Editing a minibinder against a tail fiber protein

A glutamate sits between an asparagine and an isoleucine on one strand of this tail fiber protein, its negative charge within reach of anything that pairs alongside. That strand and the nearby loops form the site for an 84-residue minibinder. All structures and outcomes here come from computer prediction, and none has been tested experimentally.

The target: MASTISAATLTVTITEAITLNGSAQGATNTVTVGSVNEISKRIVTVTHSSESGLLGFLSSDLFSTGYLAGQFTAGDVRYIRITNKDDTNHATLTFRSAGNHEFAVLLDKGHSYVVSCDMSGGVAATMDASASALSISLADLIDITAQANTAAVDLEVFVACV

The starting binder: GDDDDFDDFEYYEVRIKRGDDGALRVRVNLKRRGDDEDRVYEAVVRPDDDGRYVARFEDDDYVFILVVKDDQLDIERLEVRRKR

Predicted structure:
Amino acid sequence: MASTISAATLTVTITEAITLNGSAQGATNTVTVGSVNEISKRIVTVTHSSESGLLGFLSSDLFSTGYLAGQFTAGDVRYIRITNKDDTNHATLTFRSAGNHEFAVLLDKGHSYVVSCDMSGGVAATMDASASALSISLADLIDITAQANTAAVDLEVFVACV
Amino acid sequence: GDDDDFDDFEYYEVRIKRGDDGALRVRVNLKRRGDDEDRVYEAVVRPDDDGRYVARFEDDDYVFILVVKDDQLDIERLEVRRKR
């Protein structure tokens, strides 16, 4: 019988199991994200016919009512896992910044993409770096979109926020 | 879960957030295939005697059940059942 809710802790464990010449070469690495106040678990079908919004990262001036699926306060997000649940087809995830710059990754059948950051500002925050070869201004992440390559796939999305 | 009708839905989202006084704020958002609009449910849920947080939502077509384990925001059960 709890009288108060304790701060939640997310535990993430990554294990590789492989044996080469009779010797185990994998590892287990565990990290925790403390002070988790919010989670979201989601399954969404994405099509190959159009790019679909998957996740949005909103400013601290958020609309207090009418929150939409996949929308989060940017500064609070500490962990994202996107898993392609399809047995056959892959999808493309596109990450976009406030500066309208983007990169894309392939998310193959059954595979997961993980983004984790426990620093202030979380996964969406731009880190100021003095040693960059880039000629563009860095900007915060504002959304992630998805599009299936050949046929629709289901994506599982897990988000944890402080 | 077992014995549920999640295949009716193009997507769903379960969102669980800690409240100020030991309660959880729960949102469930579902989009049935072919519908124009989402089904959105919200509740403030307090723990039962076993420390679990149980939310039940119902409309004309569906019953939704969510059970969250105490203090780790861990979804123990999520079910949707078509009525009739």

The glutamate is target E38. The binder's first strand, from E10 to R18, runs antiparallel to target N37 through T45, joined by backbone hydrogen bonds. Each round makes its replacements in the parent, the best design so far, and is judged against it.

Problem: What does E10V+R15K do? Binder E10 hydrogen-bonds with target T45. Binder R15 forms a salt bridge with target E38, rests against S40 and F72, and bonds to the Q71 backbone.

Solution: The variant ranks worse and is set aside. V10 keeps only the backbone pairing with T45, while K15 retains the salt bridge and also meets target F63 and Y67. Lysine may be an imperfect substitute for arginine's broad, flat tip, but either replacement could be responsible.

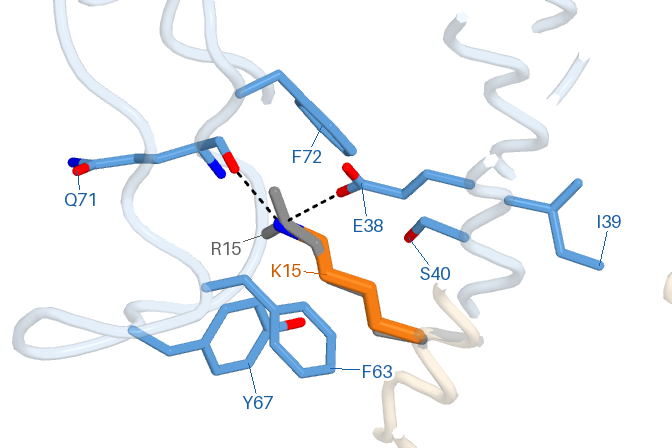
R15K near target E38, S40 and F72, with the old side chain gray, the new one orange and the target's residues blue. Only one of the repeated predictions is pictured each time, with dashes for its possible hydrogen bonds; the text follows the consensus of the predictions, so the two can differ.

Problem: How about E10I+L73A? Besides E10 at target T45, this changes binder L73, a loop residue lying against target A8, N37, E38 and I39.

Solution: Binding is predicted to weaken sharply, so the parent stays. I10 preserves the bonds to T45, but A73 has no lasting contact, and binder Q72 loses its bond to the target T9 backbone. Alanine is probably too short to fill the space.

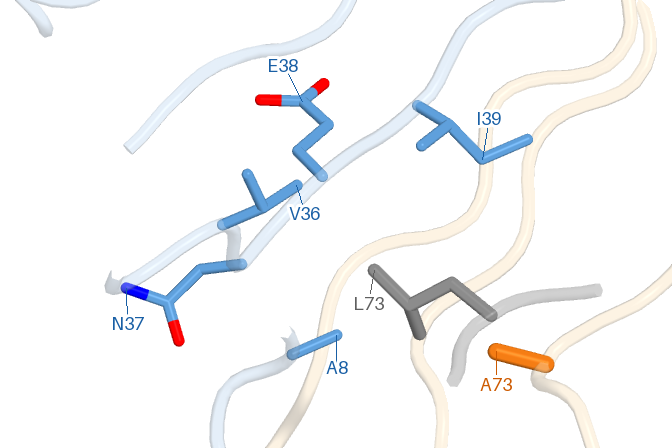
L73A beside target A8, N37, E38 and I39.

Problem: Does E10D+K17N help? Binder E10 holds the end of the strand pairing at target T45, and binder K17 leans on target E38.

Solution: The modelled interface deteriorates, and the pair is dropped. D10 only grazes the target, while N17 still touches E38. Aspartate tends to suit strands poorly, and asparagine removes a positive charge beside an acid, so both could contribute.

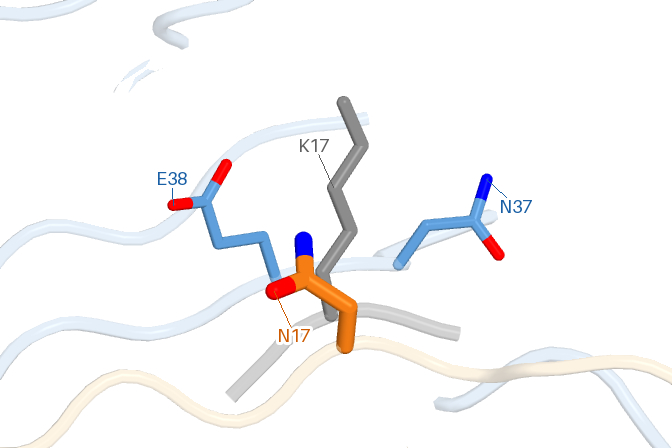
K17N next to target N37 and E38.

Problem: What follows from E10M+R15P? These replace the binder residues that bond with target T45 and bridge to target E38.

Solution: This design ranks far worse and is discarded, with no reliable placement on the target. Proline lacks a backbone amide hydrogen and fits badly within a strand, making it the likelier cause.

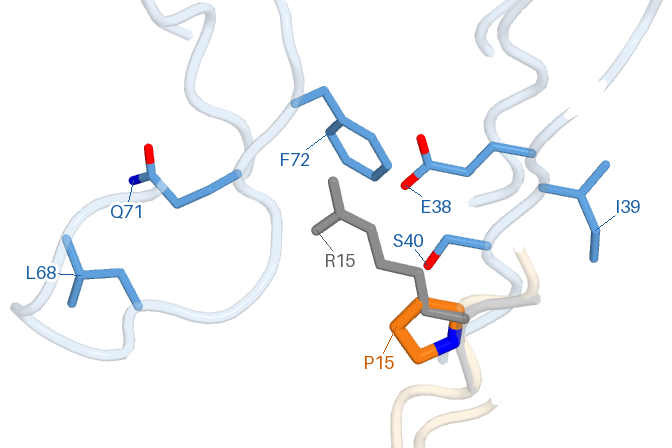
R15P with target E38, S40, Q71 and F72.

Problem: Where does R15V+R18M lead? Binder R15 bridges to target E38. Binder R18 lies along target I5 and A7 and hydrogen-bonds to N37 and the S6 backbone.

Solution: It is predicted to bind much worse, leaving the parent in place. V15 touches target E38 and L62 without a salt bridge. M18 keeps the backbone pairing with N37 but loses arginine's other hydrogen bonds. Greasy side chains seem unable to replace this polar chemistry.

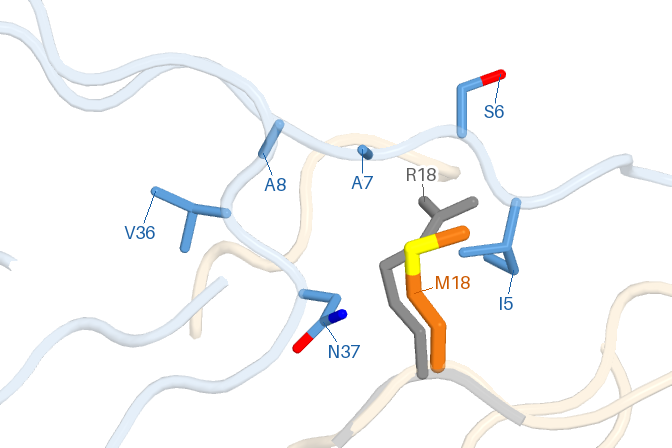
R18M among target I5, S6, A7 and N37.

Problem: And E10L+K17N? The old binder residues again meet target T45 and E38, respectively.

Solution: The pair ranks worse and goes no further. L10 pairs with T45 and rests against it, and N17 stays beside E38. K17N has now accompanied two different residues at position 10 with a poorer result, which suggests, without proving, that the lost charge matters.

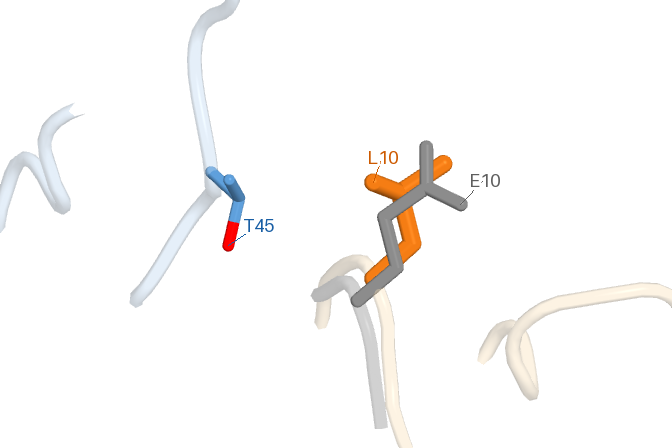
E10L beside target T45.

Problem: What comes of Y11N+K17R? Binder Y11 sits against target V44, and binder K17 touches target E38 without a salt bridge.

Solution: Binding is predicted to strengthen greatly, and this design becomes the parent. R17 forms salt bridges with target E38 and D61 and lies against F63. N11 keeps the V44 contact and adds a hydrogen bond to target R42, though binder E10 loses a bond to T45. Arginine's reach plausibly lets it span the acids, but the two replacements share the credit.

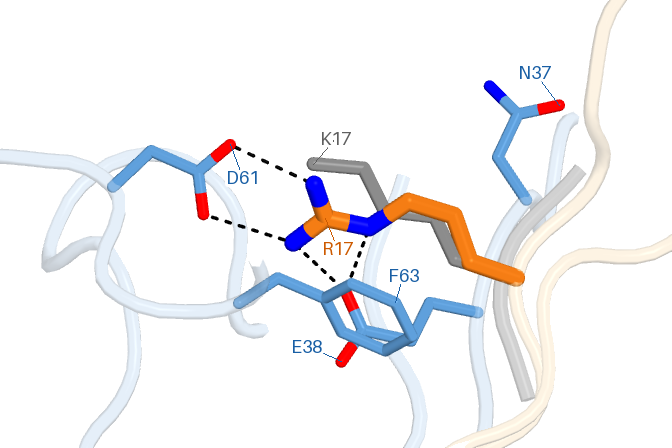
K17R with target E38, D61 and F63.

Problem: How does R27F+Q72M compare? In the new parent, binder R27 bonds to the backbone of target L62 and F63 and contacts F63 and Y67. Binder Q72 touches target A8 and bonds to the T9 backbone.

Solution: The ranking is essentially unchanged, so the parent is retained. F27 keeps only Y67, and binder R17 loses its bridge to target D61, while M72 spreads across target A8, V36, N37 and E38. New packing may offset the lost polar contacts.

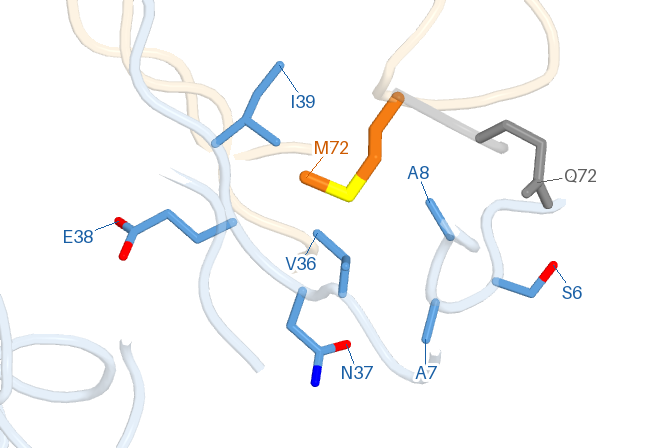
Q72M near target A8, V36, N37 and E38.

Problem: What is the effect of E13D+R17S? Binder E13 hydrogen-bonds to target S40, Y67 and the G70 backbone, and touches R42 and A69. Binder R17 bridges target E38 and D61.

Solution: The variant is predicted to bind worse and is not kept. D13 holds S40 but loses its bonds to Y67 and G70. S17 makes no salt bridge, and binder R15 loses its own. Both new side chains are probably too short to reach the old partners.

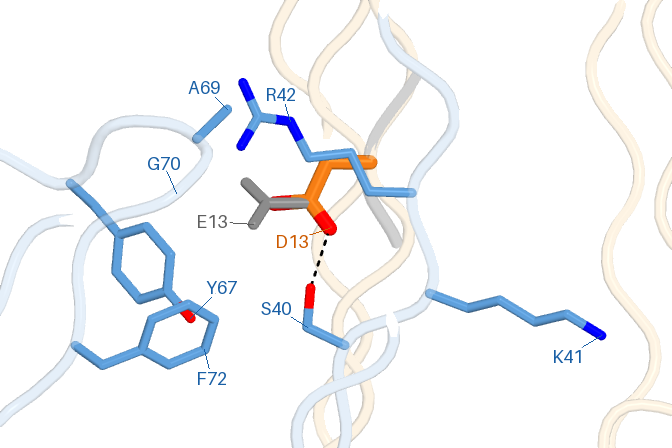
E13D with target S40, R42, Y67, A69 and G70.

Problem: Does R25M+D38N make a difference? Binder R25 rests on target F63 and hydrogen-bonds to S64, whereas binder D38 has no regular target contact.

Solution: The modelled interface is about as good as before, and the parent stands. M25 keeps F63 without the S64 bond, and binder N38 remains out of contact. That bond appears dispensable.

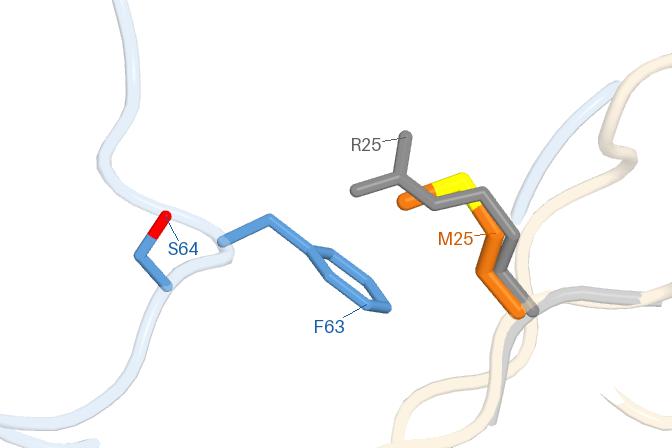
R25M beside target F63 and S64.

Problem: What happens with E13R+I16K? Binder E13 bonds to target S40, Y67 and G70, close to R42. Binder I16 pairs with the backbone of target I39 and touches its side chain.

Solution: The ranking falls steeply, no dependable binding arrangement emerges, and the pair is rejected. R13 would put a positive charge near target R42, and K16 another against hydrophobic I39. Either might disrupt the strand pairing.

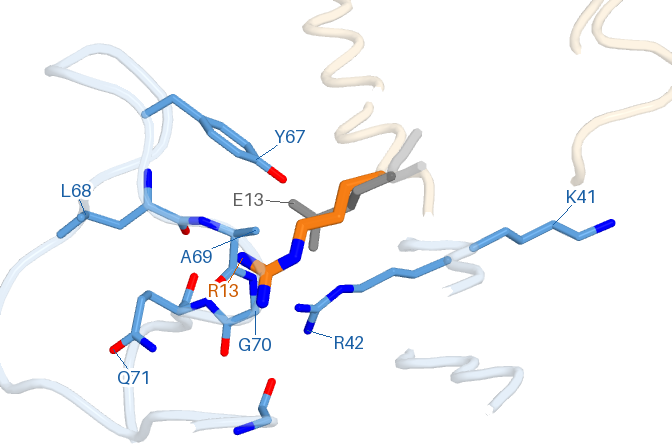
E13R, laid onto the parent's pose, near target R42, Y67, A69 and G70.

Problem: How does V14S+Q72M fare? Binder V14 pairs through its backbone with target K41, and binder Q72 meets target A8 and T9.

Solution: The modelled interface deteriorates badly, so neither is adopted. S14 keeps the pairing, but M72 now makes no stable contact, and binder I16 and L73 lose target I39 and A8, respectively. Since Q72M appeared earlier in a neutral pair, suspicion falls on serine, which supports a strand less well than valine.

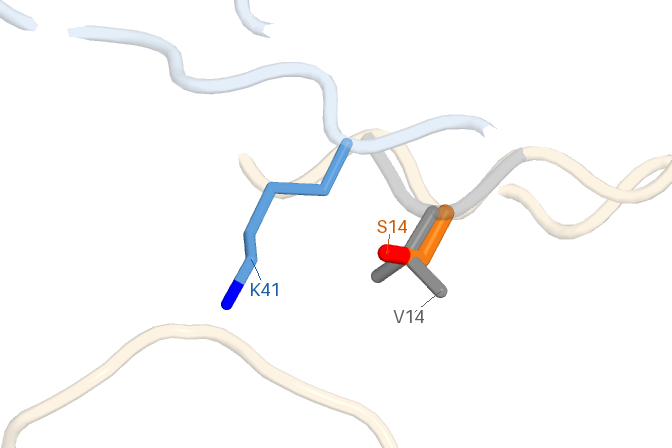
V14S opposite target K41.

Problem: What about I16M+R18N? Binder I16 lies against target I39. Binder R18 covers target I5, S6, A7 and N37, with hydrogen bonds to all but A7.

Solution: Predicted binding weakens, and the parent carries on. M16 reproduces isoleucine's contacts. N18 still bonds to S6 and N37 but loses the I5 bond and the A7 contact, so its shorter reach may be the cost.

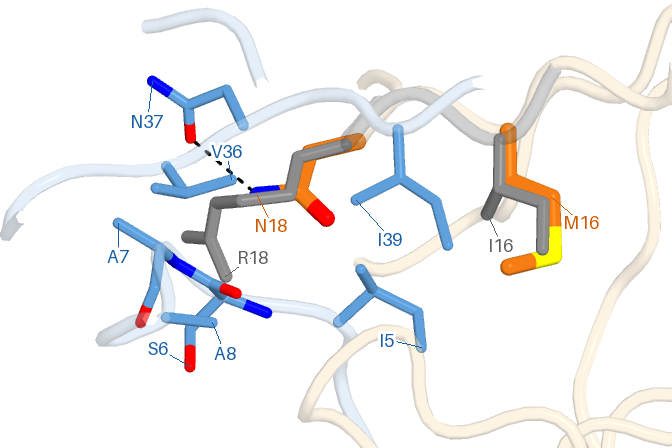
R18N and I16M with target I5, S6, A7, N37 and I39.

Problem: What does R15A+R17L bring? Both binder arginines form salt bridges with target E38 and touch F63, and R17 also reaches D61.

Solution: The design ranks far below the parent and is abandoned. Its position on the target is too uncertain to read contacts from. Removing both positive charges presumably leaves this acidic patch without partners.

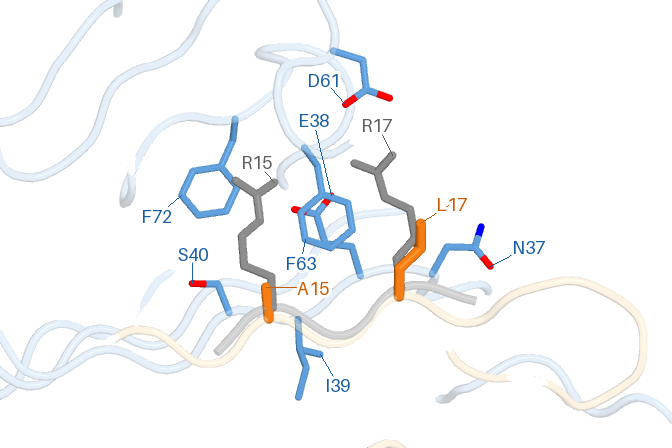
R15A and R17L around target E38, D61 and F63.

Problem: How does D71Y+L73D turn out? Binder D71 touches target I5 and bonds to the S6 backbone, while binder L73 sits against target A8, E38 and I39.

Solution: It is predicted to bind worse and is left behind. Neither new residue keeps a consistent target contact. Aspartate at 73 is likely a poor match for hydrophobic A8 and I39 and acidic E38, though Y71 may contribute too.

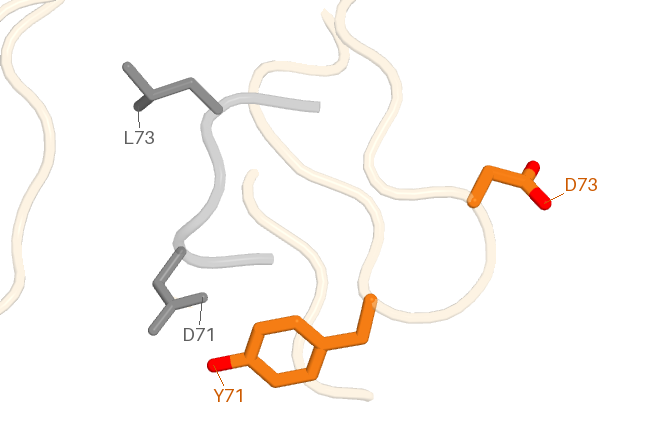
L73D and D71Y, with the old binder laid onto the new pose and no target residue close enough to draw.

Problem: What results from R17L+N29F? Binder R17 engages target E38, D61 and F63, and binder N29 touches target Y67.

Solution: The variant ranks worse, and the parent remains. L17 touches only E38, while F29 shifts to target A69. The missing salt bridges are a plausible cause. The setback is milder than with R15A+R17L, hinting that retaining R15 matters.

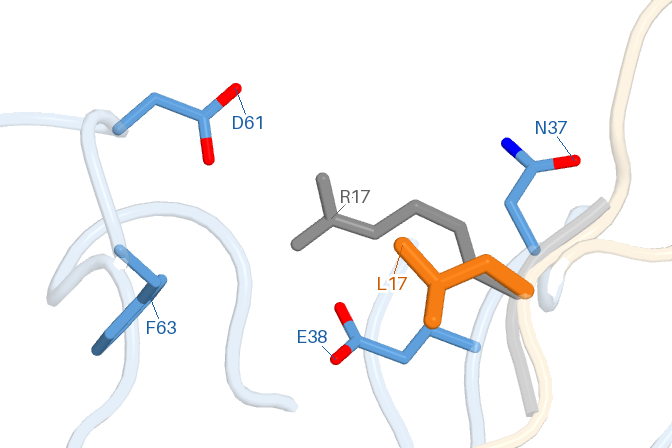
R17L near target E38, D61 and F63.

Problem: How does R15W+R27Q perform? Binder R15 contacts target E38, S40, F63, Q71 and F72. Binder R27 bonds to the target backbone at L62 and F63.

Solution: Predicted binding drops heavily, and the pair is not carried forward. W15 lies against target S40, Y67, L68 and A69, with no bridge to E38, and Q27 touches only Y67. R27F lost the same backbone bonds in a neutral pair, which points tentatively to position 15.

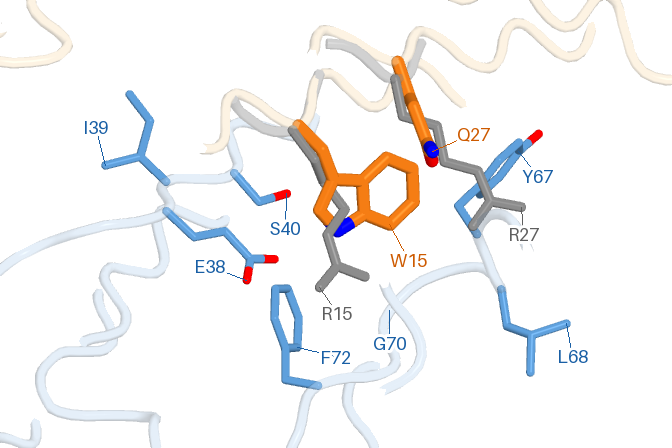
R15W and R27Q with target E38, S40, Y67 and L68.

Problem: What changes with E42Y+L73F? Binder E42, on the third strand, only brushes target F63. Binder L73 contacts target A8, E38 and I39.

Solution: The modelled interface improves, and both replacements are kept. Binder Y42 settles against target F63 and S64, and F73 covers target A8, V36, N37 and I39. Binder R27 and N29 gain bonds to the target loop's backbone, although a few contacts elsewhere disappear. Both rings probably fill their spaces better, but their separate effects are unknown.

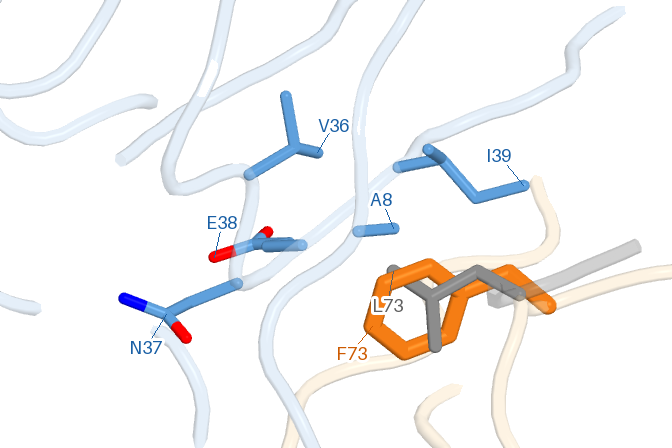
L73F among target A8, V36, N37 and I39.

The best design overall carries Y11N+K17R+E42Y+L73F. It ranks far better than the start, and its interface is predicted with confidence.

Its sequence: GDDDDFDDFENYEVRIRRGDDGALRVRVNLKRRGDDEDRVYYAVVRPDDDGRYVARFEDDDYVFILVVKDDQFDIERLEVRRKR

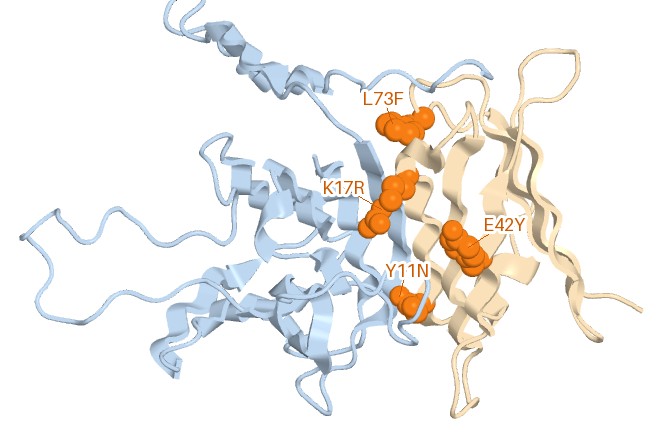
The final complex, with the target pale blue, the binder pale orange and the side chains that differ from the start shown as orange spheres.

Because every round changed two residues, the lessons for single positions are inferences. The predictions favor an intact binder strand paired with target N37 through T45, carrying arginines at binder 15 and 17 to meet target E38, D61 and F63. They favor E13 reaching target S40 and G70, R18 reaching I5 and N37, and strand-friendly hydrophobic residues at binder 14 and 16. Around that core, the preferred design has N11 bonding to target R42, Y42 against target F63, and a large hydrophobic residue at binder 73 over target A8 and I39.

Binder positions 25, 27 and 72 look more tolerant. The predictions argue against proline or serine in the middle of the pairing strand, uncharged residues at 15, 17 or 18, a shortened or positive side chain at 13, and a small or acidic one at 73. No variant that replaced E10 ranked as well as its parent, so they favor leaving it in place too.